User: A tyrosine in one of the target's loops lies against two aromatic side chains of my starting design. The target is a PadR N-terminal domain-containing transcription regulator, and the design is an 80-residue minibinder.

Target: MKHDHRGEFEKRGGRGPRVFAPGDLKLLLLALIAEQPCHGYDLIRRIEGLFDGAYSPSPGVIYPTLTFLEESELISGDADGGKKRYTITDAGRLFLSEQAVALDGVRMRIDVSKRSLRGHDRPPEIHEAVHNLRHALHSHHGHWSPEEIVRVAALLNGTAQAIADGRDQ

Starting binder: QSFLDSLTPEERELFEAFMEMQADFDEYMEENDLDYEKDSDKVYKELLKMFKKFLKKFGENAVEFMEFLFSVEFEYYLEN

Here is the predicted structure of the unmutated complex.
Amino acid sequence: MKHDHRGEFEKRGGRGPRVFAPGDLKLLLLALIAEQPCHGYDLIRRIEGLFDGAYSPSPGVIYPTLTFLEESELISGDADGGKKRYTITDAGRLFLSEQAVALDGVRMRIDVSKRSLRGHDRPPEIHEAVHNLRHALHSHHGHWSPEEIVRVAALLNGTAQAIADGRDQ
Amino acid sequence: QSFLDSLTPEERELFEAFMEMQADFDEYMEENDLDYEKDSDKVYKELLKMFKKFLKKFGENAVEFMEFLFSVEFEYYLEN
């Protein structure tokens, strides 16, 4: 008999509550599919849209969760031009109606998190600049030559020093 | 890195392995010039292949594990 893996993680004491509760992702995906049948990548983009582009969930989390929802018969996936299109089932709609309060909680946590993600402690212009910098660093995809490491580290350290020096002047 | 300090050693190992898998997947997409919208079936199949390899190492209950990773991924993103 397989372990209840969720129970083991929930036993850790001394931590503050996580923003998303167990089961939130399943409810969110199910609700989105109920609003409009769609492909898996559409769901990633729709969740990103709920966060106004500030957060995009990993495909590695979304697609396996969709497989679970389909195996639980809460959604149905059909071939659509080489892609899998998901629609909610009657069982899925019933599950959503039974979890309406929990779903409201998910939507509220998203709204609160959106405000936090917009850089509560940074002006929008600075937040955007940091975002652009993060994208530039990710263009290396973990492949760093020694020369590129030295160059980029010098740029970053120099920028940090210049920012700090301006504050002290 | 206060978020990472809040994870148990097992949770940190899982999260770091997941981030490595994400980097490998991003590299696969770039090396093959793939587009999520145009190549979604191929992308989905490769992602599941990588994810199944990941799950053989870490867990028997994929759903509970995926819900944990979603929560951890989001909270890490909030701090970075």
């Amino acid at each position: 008999m397989k372990h209840d893996h969720r129970g083991e993680f929930e036993k850790r004491g001394g931590r503050g509550p996580r923003v998303f509760a167990p089961g939130d992702l399943k409810l969110l995906l199910l609700a989105l599919i109920a609003e409009q049948p769609c492909h898996g990548y559409d769901l990633i983009r729709r969740i990103e849209g709920l966060f106004d582009g500030a957060y995009s969930p990993s495909p590695g989390v979304i697609y396996p969760t969709l497989t679970f929802l389909e195996e639980s018969e809460l959604i149905s996936g059909d071939a659509d031009g080489g892609k899998k299109r998901y629609t909610i089932t009657d069982a899925g709609r019933l599950f959503l109606s039974e979890q309406a309060v929990a779903l409201d909680g998910v939507r509220m946590r998203i709204d609160v998190s959106k405000r936090s993600l917009r850089g509560h402690d940074r002006p929008p212009e600075i937040h955007e600049a940091v975002h652009n910098l993060r994208h530039a660093l990710h263009s290396h995809h973990g492949h760093w030559s020694p020369e590129e490491i030295v160059r980029v580290a010098a740029l970053l350290n120099g920028t940090a020093q210049a920012i700090a020096d301006g504050r002290d002047q | 890195q206060s978020f990472l300090d809040s994870l148990t050693p097992e949770e940190r190992e899982l999260f770091e392995a997941f981030m490595e898998m994400q980097a490998d997947f991003d590299e696969y997409m770039e090396e093959n010039d793939l587009d999520y919208e145009k190549d979604s079936d191929k992308v989905y199949k490769e992602l599941l292949k990588m994810f199944k390899k990941f799950l053989k190492k870490f867990g028997e209950n994929a759903v509970e594990f995926m819900e944990f990773l979603f929560s951890v991924e989001f909270e890490y993103y909030l701090e970075n």

Reply: That is target Tyr55, beside binder Phe74 and Tyr77. All the structures and binding effects we discuss are computed, not measured. Swaps are always in the binder, and each mutant is built on and compared with the current lead, initially your starting design.

User: What happens with glutamate 37 to lysine, glutamate 67 to arginine and phenylalanine 74 to tyrosine?

Reply: Glu37 pairs with target Arg45, Glu67 pairs with target Lys26, and Phe74 sits among target Val19, Phe20, Phe51, Tyr55, Ser113 and Leu117. The mutant comes out far behind in the prediction, with no reliable docked structure. Two charge reversals and a hydroxyl in a greasy pocket are all plausible causes.

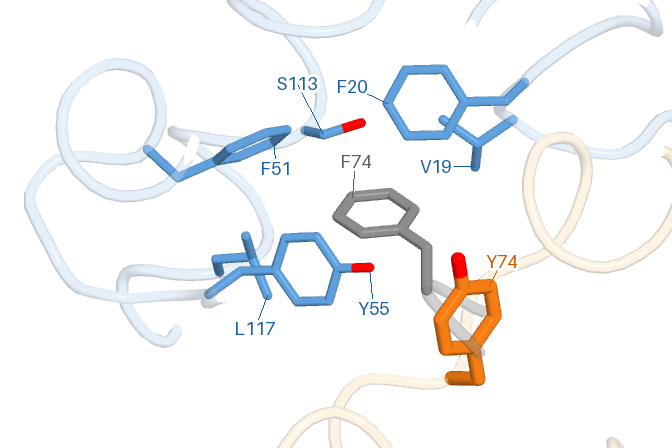
Phenylalanine 74 to tyrosine, overlaid on the earlier pose near target Phe20, Phe51 and Tyr55, with the old side chain gray, the new orange and target residues blue. The close-ups each come from a single predicted structure, whose polar contacts are dashed; a bond that most other predictions lack is treated as absent in the text.

User: And tyrosine 44 to glutamine with lysine 52 to arginine?

Reply: Tyr44 rests on target Tyr63 and hydrogen-bonds to Thr67; Lys52 has no lasting contact. The pair is predicted to improve binding and becomes the current lead. Gln44 keeps both partners and adds hydrogen bonds to target Tyr86 and the Tyr63 backbone. Arg52 stays unengaged, so the amide is the likelier contributor.

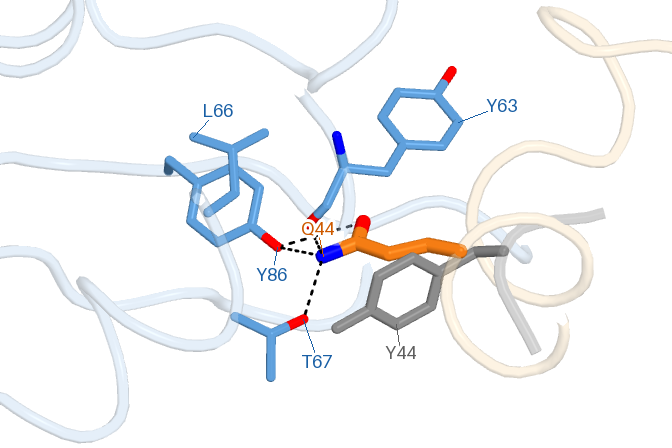
Tyrosine 44 to glutamine, with target Tyr63, Thr67 and Tyr86.

User: Leucine 47 to phenylalanine?

Reply: Leu47, in the second helix, lies against target Pro59, Gly60 and Tyr63. The mutant outperforms in silico and is carried forward. Phe47 has the same neighbors, but its flat ring probably covers them more fully.

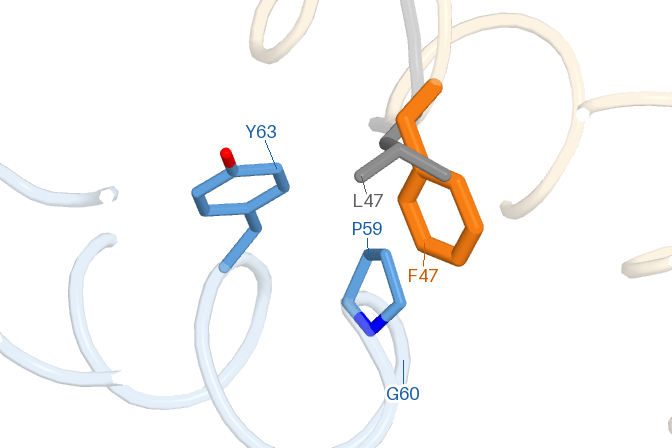
Leucine 47 to phenylalanine, with target Pro59, Gly60 and Tyr63.

User: What about threonine 8 to glutamate?

Reply: This loop threonine has no regular partner. The mutant is expected to be a stronger binder and takes the lead. Glu8 forms a salt bridge with target Arg12, apparently exploiting that basic stretch of the target.

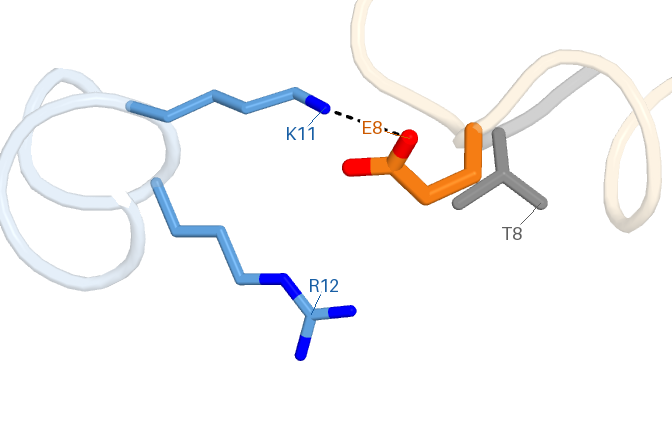
Threonine 8 to glutamate, with target Lys11 and Arg12.

User: Serine 40 to glycine, valine 63 to glutamate and serine 71 to tyrosine?

Reply: Ser40 grazes target Tyr41 and Lys83, Val63 meets target Phe68, and Ser71 brushes target Arg18 and Phe20. Together the swaps come out ahead in the prediction, and all are kept. Gly40 makes no stable contact, Glu63 adds a salt bridge to target Lys26, and Tyr71 lies along target Arg18 while hydrogen-bonding to Arg15. Either new attachment could contribute.

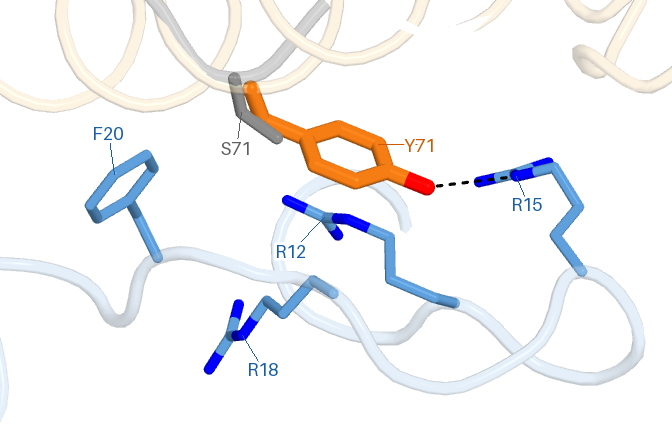
Serine 71 to tyrosine, with target Arg15, Arg18 and Phe20.

User: How does phenylalanine 18 to threonine fare?

Reply: Phe18 reaches from the first helix to target Gly60. The swap is predicted to impair binding. Thr18 loses that contact, probably being too short to cover a glycine, which offers only backbone.

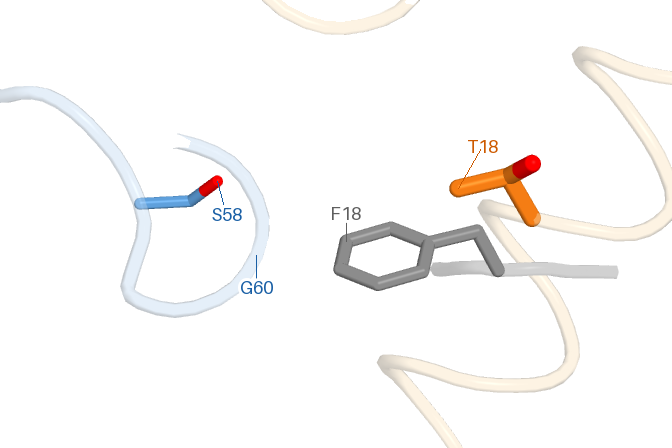
Phenylalanine 18 to threonine, with target Ser58 and Gly60.

User: Aspartate 41 to asparagine, phenylalanine 47 to tyrosine and phenylalanine 68 to leucine?

Reply: Asp41 sits against target Gly82, Lys83 and Lys84, bonding to the Lys84 backbone. Phe47 covers the target's Pro59 patch, and binder Phe68 has no consistent partner. This mutant underperforms in silico. Asn41 and Tyr47 gain backbone hydrogen bonds to target Gly82 and Gly60 respectively, while Leu68 stays unengaged. Losing a negative charge beside two lysines, or burying a hydroxyl, may outweigh those gains.

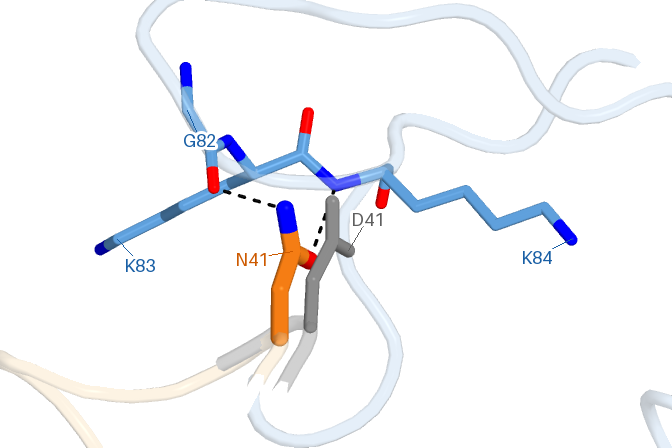
Aspartate 41 to asparagine, with target Gly82, Lys83 and Lys84.

User: Glutamine 44 to asparagine, phenylalanine 47 to tyrosine, asparagine 61 to serine and phenylalanine 74 to serine?

Reply: Gln44 bonds to target Tyr86, Phe47 and Phe74 occupy their usual sites, and Asn61 is free. The result is expected to be a much weaker binder. The pose moves, Asn44 misses target Tyr86, Tyr47 loses target Tyr63, and Ser74 retains only target Phe20 and Tyr55. Emptying that pocket is a likely cost, though hardly the only candidate.

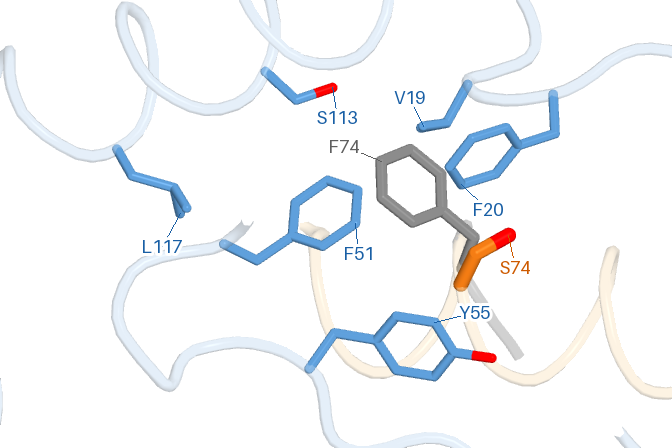
Phenylalanine 74 to serine, with target Val19, Phe20, Phe51 and Tyr55.

User: And leucine 7 to aspartate with phenylalanine 74 to isoleucine?

Reply: Leu7 skims target Arg15, while Phe74 fills the hydrophobic pocket. The pair falls far behind in the prediction. Asp7 finds no partner, and Ile74 reaches only target Phe20 and Tyr55. The pocket seems to need the ring's shape as well as greasiness, although the other swap may share the blame.

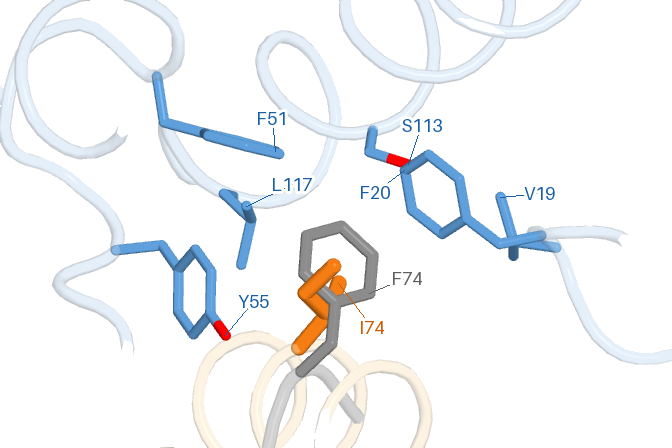
Phenylalanine 74 to isoleucine, with target Val19, Phe20, Phe51 and Tyr55.

User: Glutamate 67 to aspartate?

Reply: Glu67 now touches target Pro22 and hydrogen-bonds to the Gly23 backbone. The mutant is expected to be a weaker binder. Asp67 keeps both contacts but the pose changes, suggesting that the binder must move to accommodate the shorter reach.

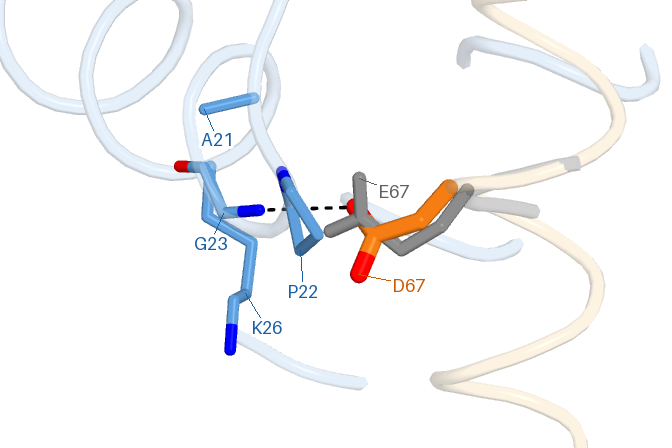
Glutamate 67 to aspartate, with target Pro22, Gly23 and Lys26.

User: What does glutamine 22 to asparagine do?

Reply: Gln22 lightly contacts target Ser58, Pro59 and Gly60. The swap underperforms in silico. Asn22 no longer reaches Pro59, and binder Leu69 comes away from target Gly60 and Val61, so the local fit may loosen.

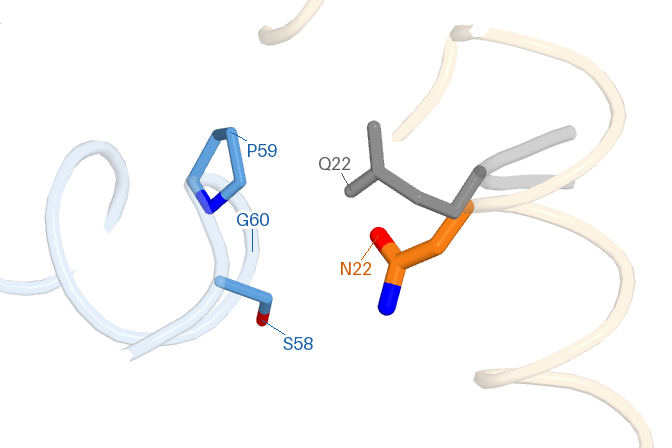
Glutamine 22 to asparagine, with target Ser58, Pro59 and Gly60.

User: Phenylalanine 3 to tyrosine with leucine 69 to phenylalanine?

Reply: Phe3 grazes target Arg15, and Leu69 nestles against target Gly60 and Val61. These swaps are predicted to impair binding. Tyr3 changes little, but Phe69 only brushes Val61, perhaps because a rigid ring fits poorly there.

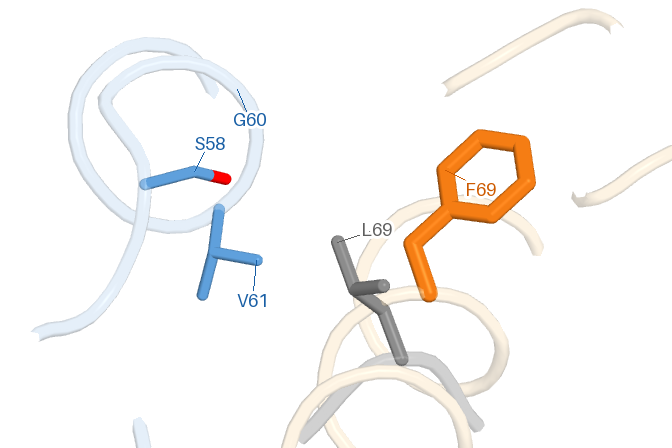
Leucine 69 to phenylalanine, with target Ser58, Gly60 and Val61.

User: Glutamate 60 to glutamine and glutamate 67 to glutamine?

Reply: Glu60 has no persistent contact; Glu67 holds target Pro22 and Gly23. This mutant underperforms badly in silico. Gln60 remains free, and Gln67 loses the Gly23 hydrogen bond. A carboxylate probably accepts that bond better, and removing two negative charges may also hurt against this basic surface.

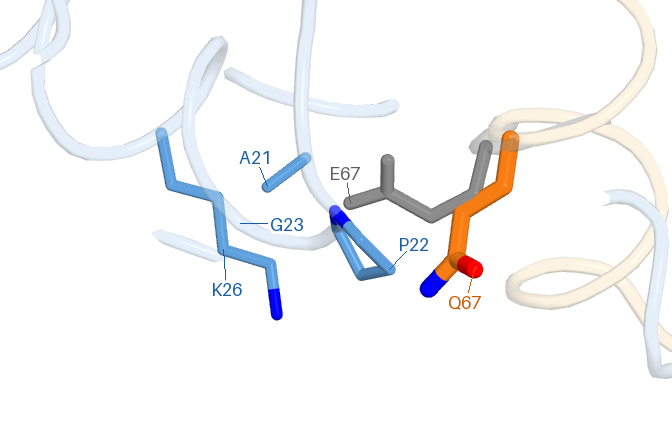
Glutamate 67 to glutamine, with target Pro22, Gly23 and Lys26.

User: Tyrosine 36 to tryptophan, glycine 59 to serine and leucine 78 to asparagine?

Reply: Tyr36 lies on target Tyr41, Pro59 and Tyr63, Gly59 has no partner, and Leu78 meets target Leu117. The prediction puts this mutant well behind. Trp36 keeps its neighbors and Asn78 adds target Tyr55, but the binder repositions and its Asp41 releases target Lys84. Extra ring bulk, a stiffer loop or a polar group beside Leu117 could each be responsible.

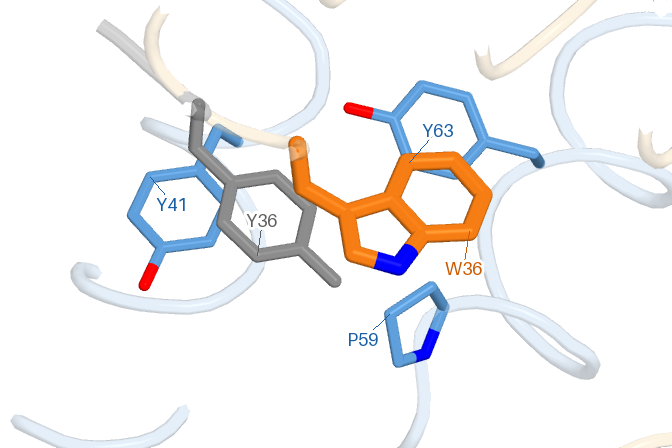
Tyrosine 36 to tryptophan, with target Tyr41, Pro59 and Tyr63.

User: Glutamate 37 to glutamine, asparagine 61 to phenylalanine and glutamate 67 to alanine?

Reply: Glu37 touches target Tyr41 near the like-charged Asp42, Asn61 is free, and Glu67 bonds to target Gly23. The combination is expected to be a weaker binder. Gln37 removes the repulsion and Phe61 gains target Pro64, Thr67 and Phe68. Ala67 cannot make the Gly23 bond, however, which may outweigh both.

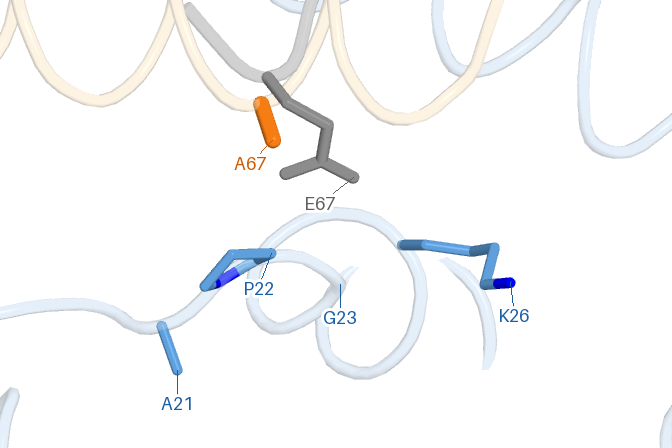
Glutamate 67 to alanine, with target Pro22, Gly23 and Lys26.

User: Serine 6 to threonine, tyrosine 71 to glutamate, leucine 78 to methionine and asparagine 80 to glutamine?

Reply: On the target, Ser6 and Tyr71 bond to Arg15, Tyr71 also touches Arg18, Leu78 meets Leu117, and Asn80's backbone bonds to Arg134. The mutant outperforms in silico and becomes the current lead. In a shifted pose, Glu71 forms a salt bridge with target Arg18, and Met78 spreads across target Ala54, Tyr55 and Leu117. These gains may offset the lost hydrogen bonds, as Thr6 and Gln80 only graze the target.

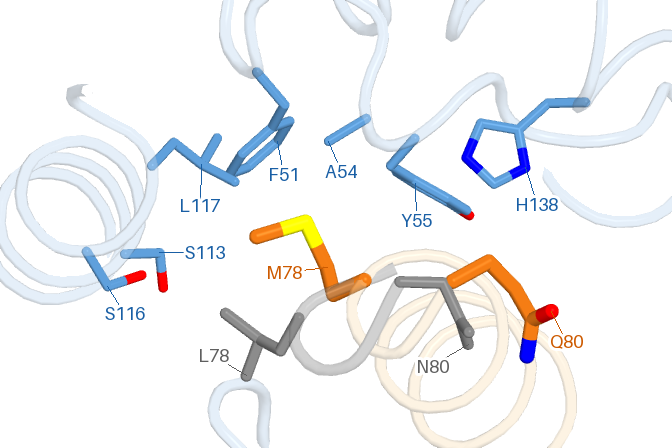
Leucine 78 to methionine and asparagine 80 to glutamine, with target Ala54, Tyr55, Leu117 and His138.

User: Glutamine 44 to aspartate?

Reply: Gln44 rests on target Tyr63 and bonds to Tyr86. The swap is predicted to impair binding severely. Asp44 loses the Tyr86 bond, the pose moves, and binder Asp41 loses its bond to target Lys84. Like asparagine, aspartate is probably too short, and it also places a charge against an aromatic ring.

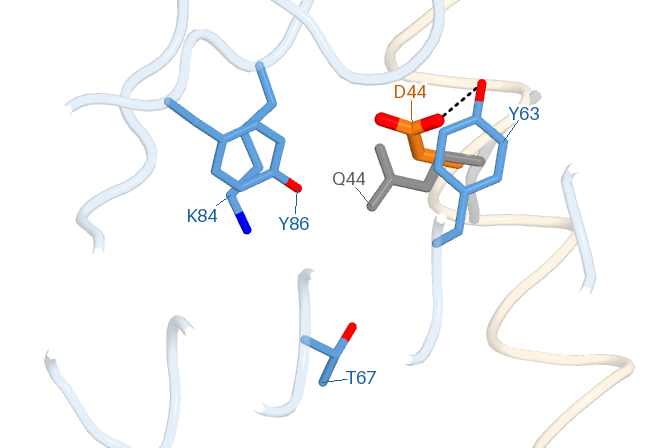
Glutamine 44 to aspartate, with target Tyr63, Thr67, Lys84 and Tyr86.

User: Which design is best overall?

Reply: The lead that gained Glu71 and Met78. It comes out far ahead of the start in the prediction, with a confidently modelled interface.

Final binder: QSFLDTLEPEERELFEAFMEMQADFDEYMEENDLDYEKDGDKVQKEFLKMFRKFLKKFGENAEEFMEFLFEVEFEYYMEQ

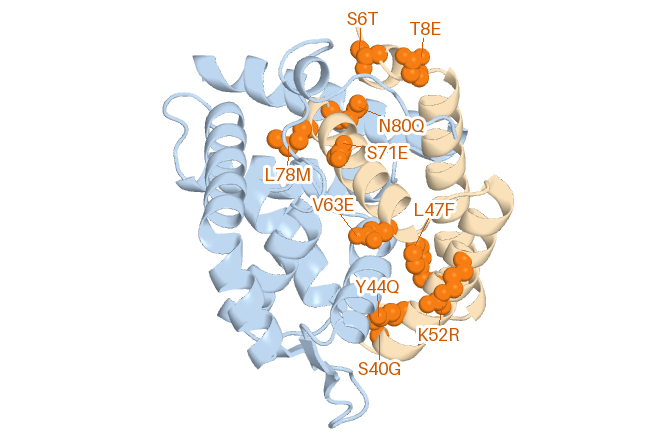
The final complex, with the target pale blue, the binder pale orange and side chains that differ from the start as orange spheres.

User: So what does this target want?

Reply: The predictions favor two hydrophobic patches with polar attachments around them. Binder Phe74 fills the pocket of target Val19, Phe20, Phe51 and Tyr55, with Met78 alongside. Binder Phe18, Phe47 and Leu69 cover the surface around target Gly60.

Position 44 suits a long, neutral amide that reaches target Tyr86, and position 67 suits glutamate against the target's Gly23 backbone. Acids at binder positions 8, 63 and 71 pair with target Arg15, Lys26 and Arg18 in the final model.

The predictions disfavor shortening binder residues 18, 22, 44 or 67. Replacing Phe74, adding a hydroxyl at 47, enlarging Leu69 and removing acids near the target's basic residues also look unfavorable, though those changes appear only in combinations.